# Side-chain changes in a nanobody against an archaeal DUF552 protein

The target is a DUF552 domain-containing protein from Candidatus Aenigmatarchaeota archaeon.

Target sequence: MALRDFLPRKKEEVGEEEIKVIDEERVKEEEKIKIKIEKLVKSEDVDKIIRFARQMVVIVKTQELQKKDFGYMQTLIEKLKRNCKQNKIDIVGTQDGYLILAPSFVEIARE

Starting nanobody, numbered sequentially along the chain: QVKLQQSGGGLVQPGGSLRLSCAASESISSFNSVGWYRQAPGNQRELVATILIFGLTFYADSVKGRFTISRDNAKNTVYLQMNNLEPGDTAVYYCNLGTGPGYDDGDSYWGQGTQVTVSS

In silico complex, binder last:
């Protein structure tokens, strides 16, 4: 039957392939890099910060805890150190009291 | 036991500068904190500046913009650059290294103290 043979070796899937390409580009444009801002105040915050820092950049404010209880802040920062090492999270501090945590697919450039 | 040897300090006029040094008998890169404190007569000892792990740095509000803490891990030395000194900066300055959370789980080591006097 010529009619079935007449059907579409010639694929007009331009729409489908075009839609697929557009969808992938739209998905990639919508897959923005996230940056989360968190405070370090208590031990539970460390666990939360690490969960986020496995997937996104986390900026951690430490200034309130430093002012309130410097010794406790040092304890929590040591907990962060161990968890960052264990999870391959990069971490750097700033001179104005922020920590920056980056997941393994993000590099913190240093000069 | 870590030994800390301080140097620098002395008498300076207002607006002057001094650089304090604190040399450690061991590598300072293994400490959780390196810092400077000061105590004036009749006052409690107060934090001046500290470098924590990851390079996280803090300054007391009274010295921010005038003092700079730094370290040289190769020389096991912590520095405090003090610029635009004021009479209120007069105190005995102490360097401090912390190995743990600053209490029961680790040791805190203090230098011998260095007098800084700012007067005309």
């Amino acid at each position: 039957m010529a009619l079935r043979d007449f059907l579409p070796r010639k694929k007009e899937e331009v729409g489908e392939e075009e839609i697929k390409v557009i969808d992938e580009e739209r998905v990639k444009e919508e897959e923005k890099i996230k940056i989360k801002i968190e405070k370090l105040v208590k031990s539970e915050d460390v666990d939360k910060i690490i969960r986020f820092a496995r997937q996104m950049v986390v900026i951690v404010k430490t200034q309130e805890l430093q002012k309130k209880d410097f010794g406790y802040m040092q304890t929590l920062i040591e907990k962060l150190k161990r968890n960052c090492k264990q999870n391959k999270i990069d971490i750097v501090g700033t001179q104005d009291g922020y920590l920056i945590l980056a997941p393994s697919f993000v590099e913190i450039a240093r000069e | 036991q870590v030994k800390l040897q301080q140097s620098g300090g002395g008498l300076v006029q207002p607006g002057g500068s001094l650089r304090l040094s604190c040399a450690a008998s061991e590598s300072i890169s293994s400490f959780n904190s390196v810092g400077w404190y000061r105590q004036a007569p009749g006052n409690q000892r107060e934090l001046v500046a500290t470098i924590l792990i990851f390079g996280l740095t803090f300054y007391a509000d009274s010295v921010k913009g005038r003092f700079t803490i730094s370290r040289d891990n190769a020389k096991n030395t912590v520095y405090l650059q003090m610029n635009n000194l004021e009479p209120g900066d007069t105190a005995v300055y102490y360097c401090n290294l912390g190995t743990g959370p600053g209490y029961d789980d680790g040791d805190s080591y203090w230098g011998q103290g260095t007098q800084v006097t700012v007067s005309s």

Every structure and outcome described here is a prediction, and none rests on measured binding.

(1) I53M/T57I changes two residues in the binder's CDR2. I53 rests on the target's helical I77 and K81, while T57 touches target Q95 and makes a backbone hydrogen bond with target strand residue T94. The variant ranks level with the starting design, which remains the working design. M53 trades K81 for E78, and I57 keeps both interactions, consistent with a backbone bond that needs no threonine hydroxyl.

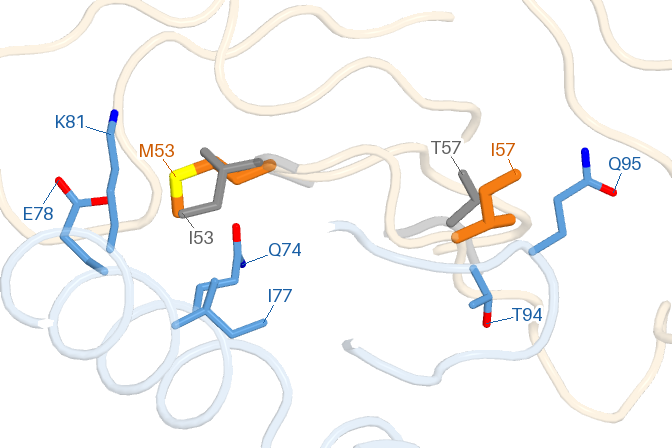
I53M/T57I near target I77, E78, K81, T94 and Q95, with old side chains gray, new ones orange and target residues blue. Here and below, any dashes link polar atoms that lie close in one sampled model; the description keeps to bonds found in a majority of the models.

(2) I53L/F54A alters the same isoleucine and its CDR2 neighbor. Binder F54 lies against target I77, K81, I91 and V92, and its backbone hydrogen-bonds to G93. This variant ranks lower and yields no reliable pose. Alanine may leave too much space between the target's helix and strand, although the reshaped side chain at 53 could also contribute.

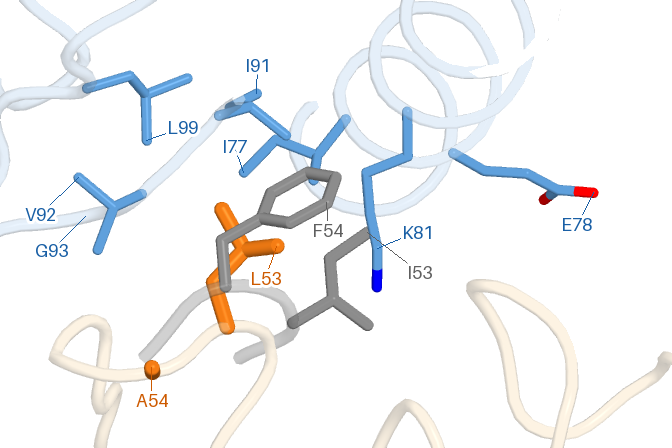
I53L/F54A beside target I77, K81, I91 and V92.

(3) F54V/F58H replaces both CDR2 phenylalanines, of which F58 contacts target helix residue Q66. The ranking is essentially unchanged, and neither change is kept. V54 retains the G93 bond and all its neighbors except V92. H58 hydrogen-bonds to Q66 and reaches target F70, while binder L56 picks up target M73. A small branched hydrocarbon appears sufficient at 54.

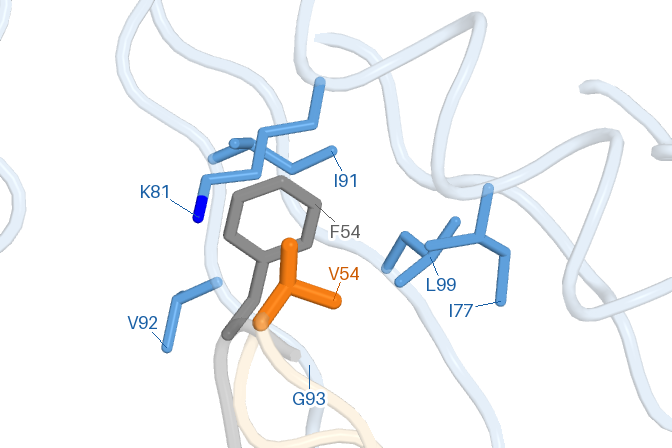
F54V among target I77, K81, I91, V92 and G93.

(4) T57I/F58T changes the binder residues that touch target Q95 and Q66, respectively. The result is again a tie with the working design. I57 preserves the backbone bond to T94, T58 still meets Q66, and binder N32 gains a hydrogen bond to target E78. Position 58 seems not to need an aromatic ring.

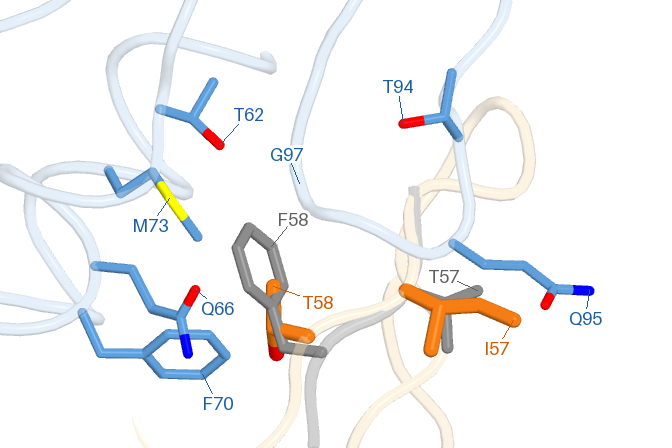
T57I/F58T with target Q66, F70, T94 and Q95.

(5) L56Q/G100D involves CDR2 and CDR3. Binder L56 sits against the target's strand residues G93, G97, Y98 and L99, whereas binder G100 only grazes target Q74. The variant ranks far lower, and its placement on the target is uncertain. A polar amide probably suits the leucine's largely nonpolar site poorly, though the added CDR3 charge may share the cost.

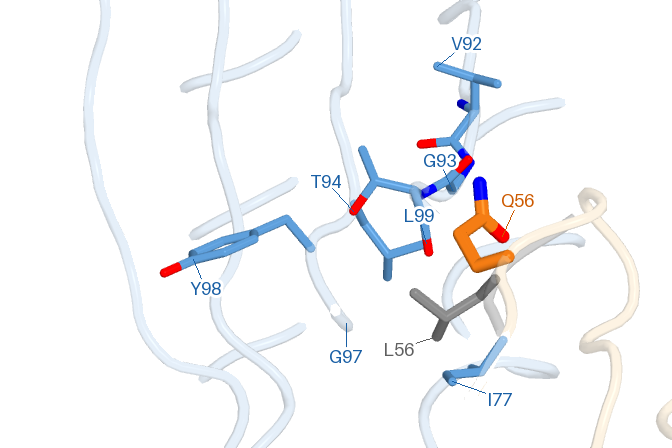
L56Q near target G93, G97, Y98 and L99, with the variant overlaid on the earlier design's pose.

(6) F54D/P101Y puts an acid in place of the phenylalanine beside target I77, K81, I91 and V92. It also replaces a CDR3 proline that skims target G71, Q74 and T75. The ranking falls steeply, with no dependable model of the complex. Even with K81 nearby, a carboxylate among these hydrocarbons is likely to be costly, and losing the proline may also disturb CDR3.

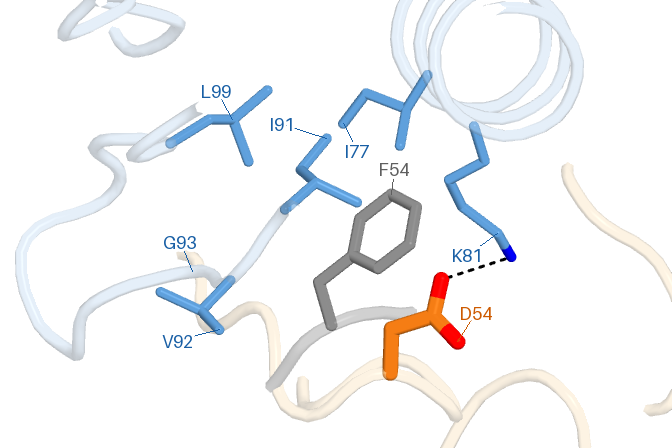
F54D beside target I77, K81, I91 and V92.

(7) L56W/F58N enlarges the binder side chain on the target's G93 and G97–L99 patch and shrinks the one at target Q66. This pair ranks far lower and has no well-defined binding mode. Since histidine and threonine are accommodated at 58, suspicion falls mainly on tryptophan, which may be too bulky for the site. Asparagine is not tested separately.

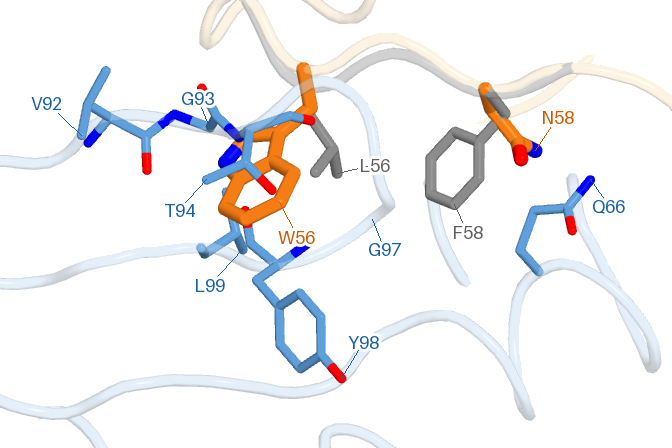
L56W/F58N near target Q66, G93, G97 and L99, with the variant overlaid on the earlier design's pose.

(8) F54L/L56S changes the two binder side chains that flank target G93, one reaching I91 and V92 and the other G97–L99. The variant ranks far below the working design and cannot be placed with confidence. Leucine keeps position 54 nonpolar, so the likelier cause is the small, polar serine leaving the strand surface uncovered.

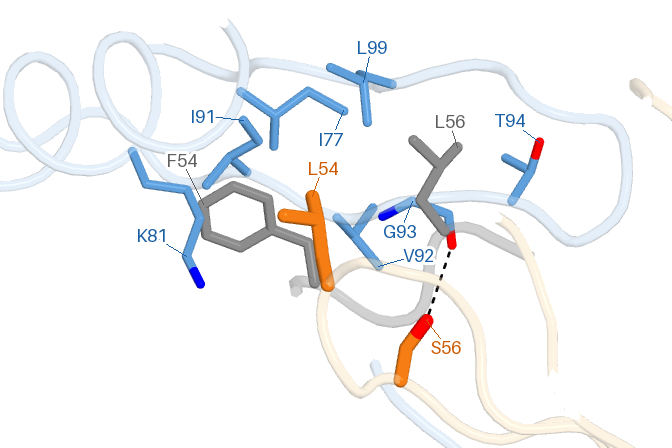
F54L/L56S around target I91, V92, G93 and L99.

(9) F54V/F58I substitutes branched aliphatic residues for the rings at target I77, K81, I91 and V92 and at target Q66. It ranks higher and becomes the working design. V54 contacts K81 and V92 and keeps the G93 bond, I58 touches both Q66 and F70, and binder I53 adds target E78. This variant differs from variant 3 only at 58, so isoleucine is favored over histidine alongside V54, perhaps as a better nonpolar partner for F70.

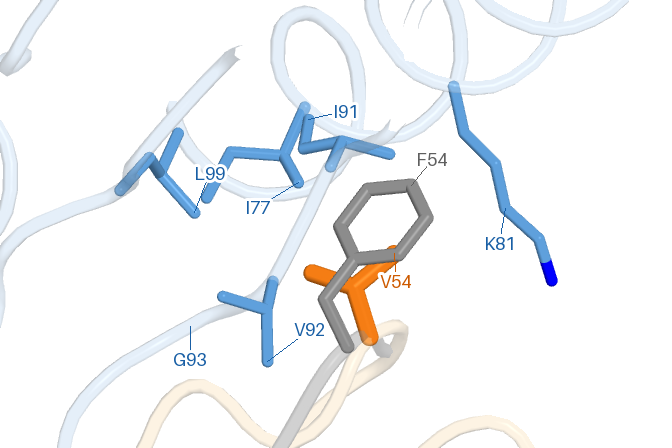
F54V with target I77, K81, I91, V92 and G93.

(10) I53W/P101R introduces two large side chains. Binder I53 now rests on target I77 and E78, and binder P101 lightly brushes target G71, Q74, T75 and E78. A much lower ranking follows, without a trustworthy pose. Tryptophan may crowd the helix. However, both variants that replace P101 fare badly, so a loss of CDR3 shape is also plausible.

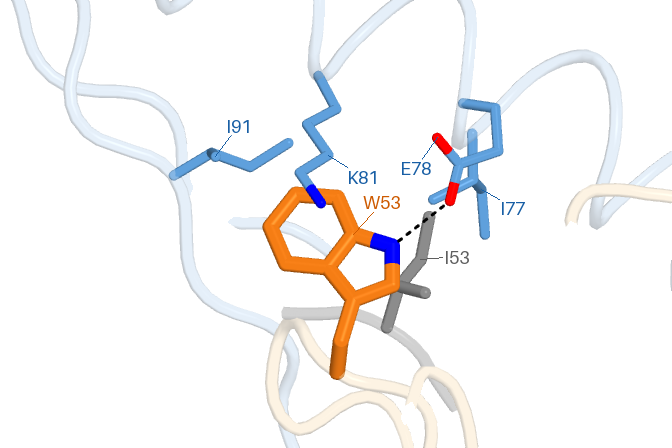
I53W facing target I77, E78, K81 and I91.

(11) T57I/T99R revisits the binder threonine paired with target T94 and Q95 and changes a CDR3 threonine that has no consistent target contact. The variant ranks higher, and both changes enter the working design. I57 keeps the old interactions, and R99 makes no stable contact either. Binder V54 gains target I91, while binder L56 loses target Y98 and binder D61 loses a salt bridge to target K67. These contacts do not explain the gain. T57I appears in two earlier ties, which hints at a role for R99 without isolating it.

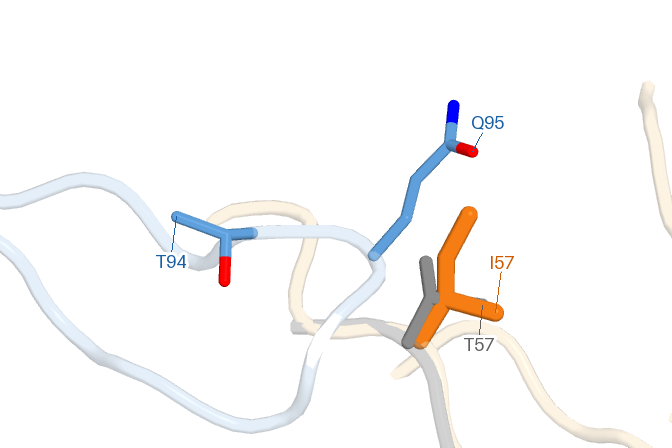
T57I next to target T94 and Q95.

(12) L56A/G100S trims the binder leucine lying on target G93, G97 and L99 and adds a side chain to the CDR3 glycine at the edge of target E78. It ranks lower. A56 reaches only G93, and S100 has no persistent contact. Binder P101 settles against target Q74, but binder I53 loses I77 and E78. The shortened side chain probably fills its site too poorly to steady CDR2, though the serine's effect cannot be separated.

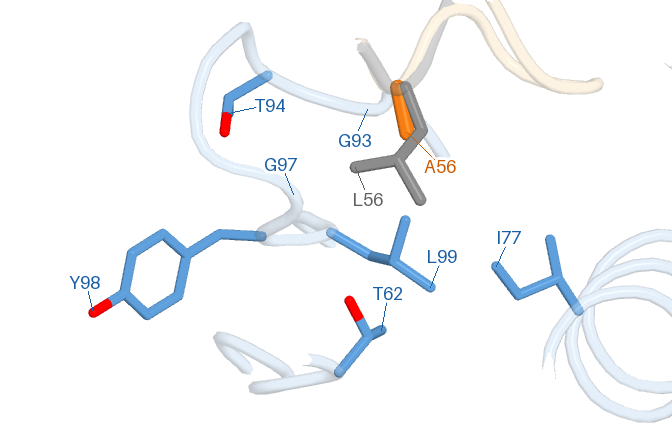
L56A with target G93, G97, Y98 and L99.

(13) N32K/G55D adds two opposite charges to the binder. N32 in CDR1 hydrogen-bonds to target E78, and G55 in CDR2 makes only glancing contact with target G93 and T94. This variant ranks higher and is carried forward as the working design. K32 lies against E78 and forms a salt bridge with it, while D55 stays as peripheral as the glycine. The new charge pair is the most evident explanation, but neither change is tested alone.

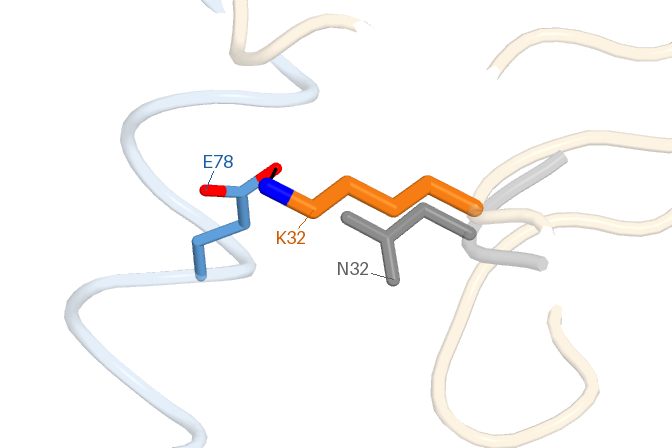
N32K beside target E78.

(14) D55T/I57L changes the binder aspartate at the fringe of target G93 and T94, together with the isoleucine that bonds to T94 and touches Q95. The ranking drops sharply, and no reliable pose emerges. Threonine and isoleucine both branch at the beta carbon, which may support strand pairing at 57 better than leucine does. At 55, glycine and aspartate can adopt turn conformations that threonine disfavors, so either change could be responsible.

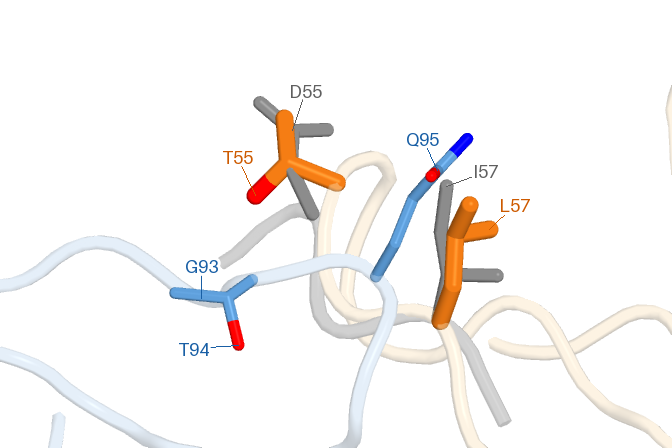
D55T/I57L along target G93, T94 and Q95.

(15) S33Y/Y103R changes a CDR1 serine that just reaches target Q74 and a CDR3 tyrosine with no lasting target contact. The variant ranks lower than the working design. Y33 only grazes Q74, and R103 only grazes target F70. Binder P101 gains a backbone hydrogen bond to Q74, but framework L47 loses F70 and binder V54 loses target I91. The new side chains seem to disturb existing packing while adding little of their own.

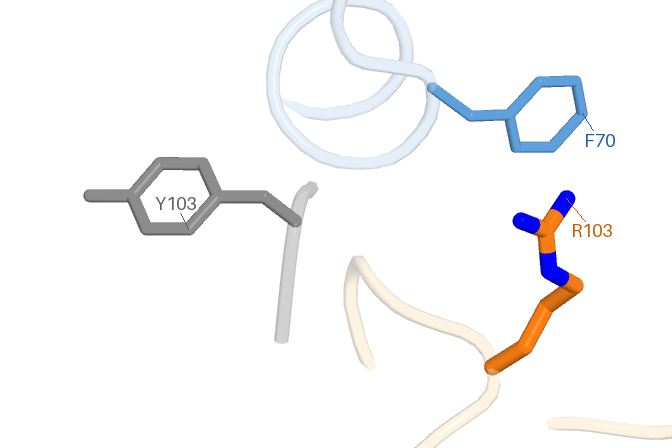
Y103R near target F70, with the old binder overlaid on the new pose.

(16) I57T/I58G restores the original threonine opposite target T94 and Q95 and removes the binder side chain touching target Q66 and F70. It ranks far lower. T57 still touches Q95 and hydrogen-bonds to its backbone, but the T94 bond is gone. G58 hardly reaches Q66, and binder L56 adds target T62. Because T57 supports the T94 bond in earlier designs, glycine is the likelier problem, as it gives up packing and may loosen the strand.

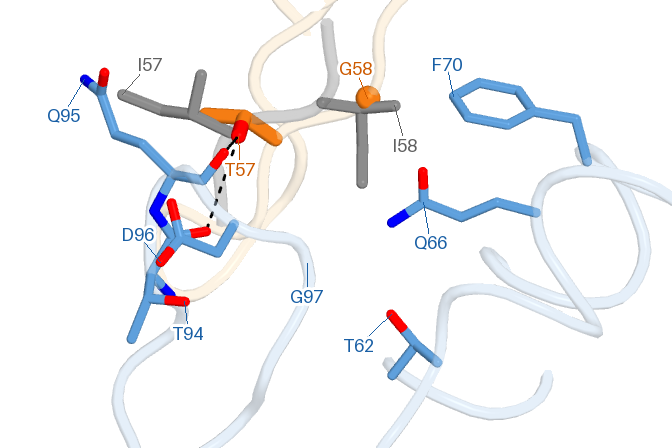
I57T/I58G with target Q66, F70, T94 and Q95.

(17) K32R/L52N changes the binder lysine paired with target E78 and the CDR2 leucine resting on target F70 and Q74. The variant ranks much lower. R32 retains the salt bridge, whereas N52 hydrogen-bonds to Q74 and loses the leucine's packing. Binder I53 leaves target I77 and gains a backbone hydrogen bond to K81, while binder V54 and L56 gain target I77 and M73, respectively. With the charge pair intact, the loss of nonpolar cover on F70 is the more probable cause.

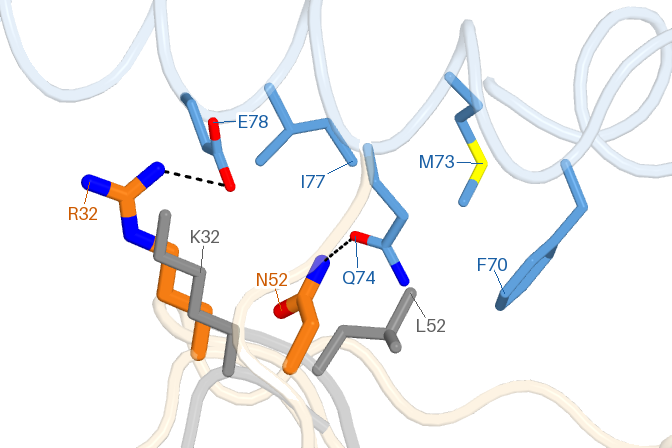
K32R/L52N facing target F70, Q74 and E78.

(18) L56E/G102T places an acid at the binder position that covers target G93, G97, Y98 and L99. It also replaces a CDR3 glycine in slight contact with target G71 and Q74. The outcome is a far lower ranking and an uncertain pose. Burying a charge against this patch is probably unfavorable, in keeping with the other replacements of L56, although threonine may also restrict CDR3.

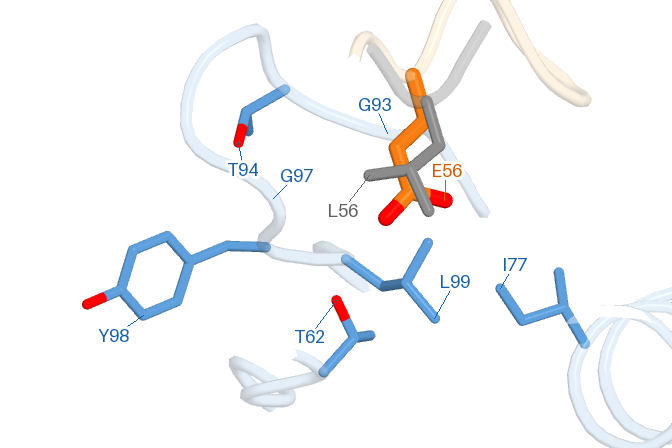
L56E near target G93, G97, Y98 and L99, with the variant overlaid on the earlier design's pose.

The best design overall is variant 13, which carries N32K/F54V/G55D/T57I/F58I/T99R. It ranks far higher than the starting nanobody, and its interface is predicted with confidence.

Final sequence: QVKLQQSGGGLVQPGGSLRLSCAASESISSFKSVGWYRQAPGNQRELVATILIVDLIIYADSVKGRFTISRDNAKNTVYLQMNNLEPGDTAVYYCNLGRGPGYDDGDSYWGQGTQVTVSS

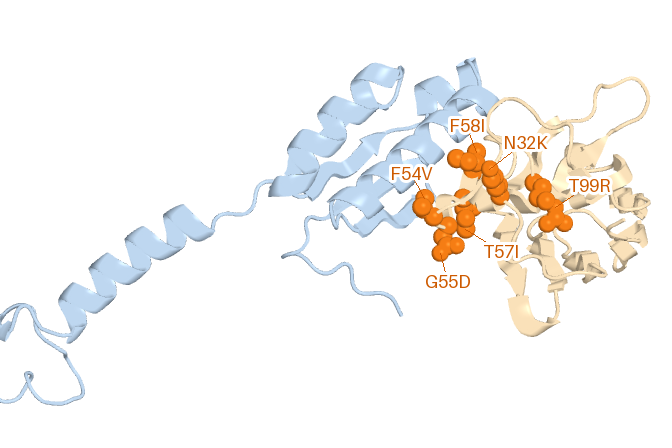
The whole final complex, with the target pale blue, the binder pale orange and side chains that differ from the start as orange spheres.

The predictions favor a binder whose CDR2 pairs with a target strand and presents medium-sized nonpolar side chains to the adjoining surface. The backbones of binder positions 54 and 57 bond to target G93 and T94, with valine suiting 54 and a beta-branched residue suiting 57. Leucine is favored at binder position 56, over target G93 and G97–L99. Every variant that replaces it ranks lower, although each carries a second change. On the target's helical surface, the favored arrangement puts binder L47, L52 and I58 around F70, and binder I53 against I77, E78 and K81. A lysine at binder position 32 supplies a positive partner for target E78. Binder D55 and R99 belong to the best design, but have no clear role in contacting the target.

The predictions argue against an acid or alanine at 54, a polar residue at 52, tryptophan at 53, glycine at 58, and smaller, polar or much bulkier residues at 56. Variants that change the binder's G100–Y103 stretch also rank lower, despite its sparse contacts. Because all changes come in pairs, these cautions are inferences, best supported at position 56.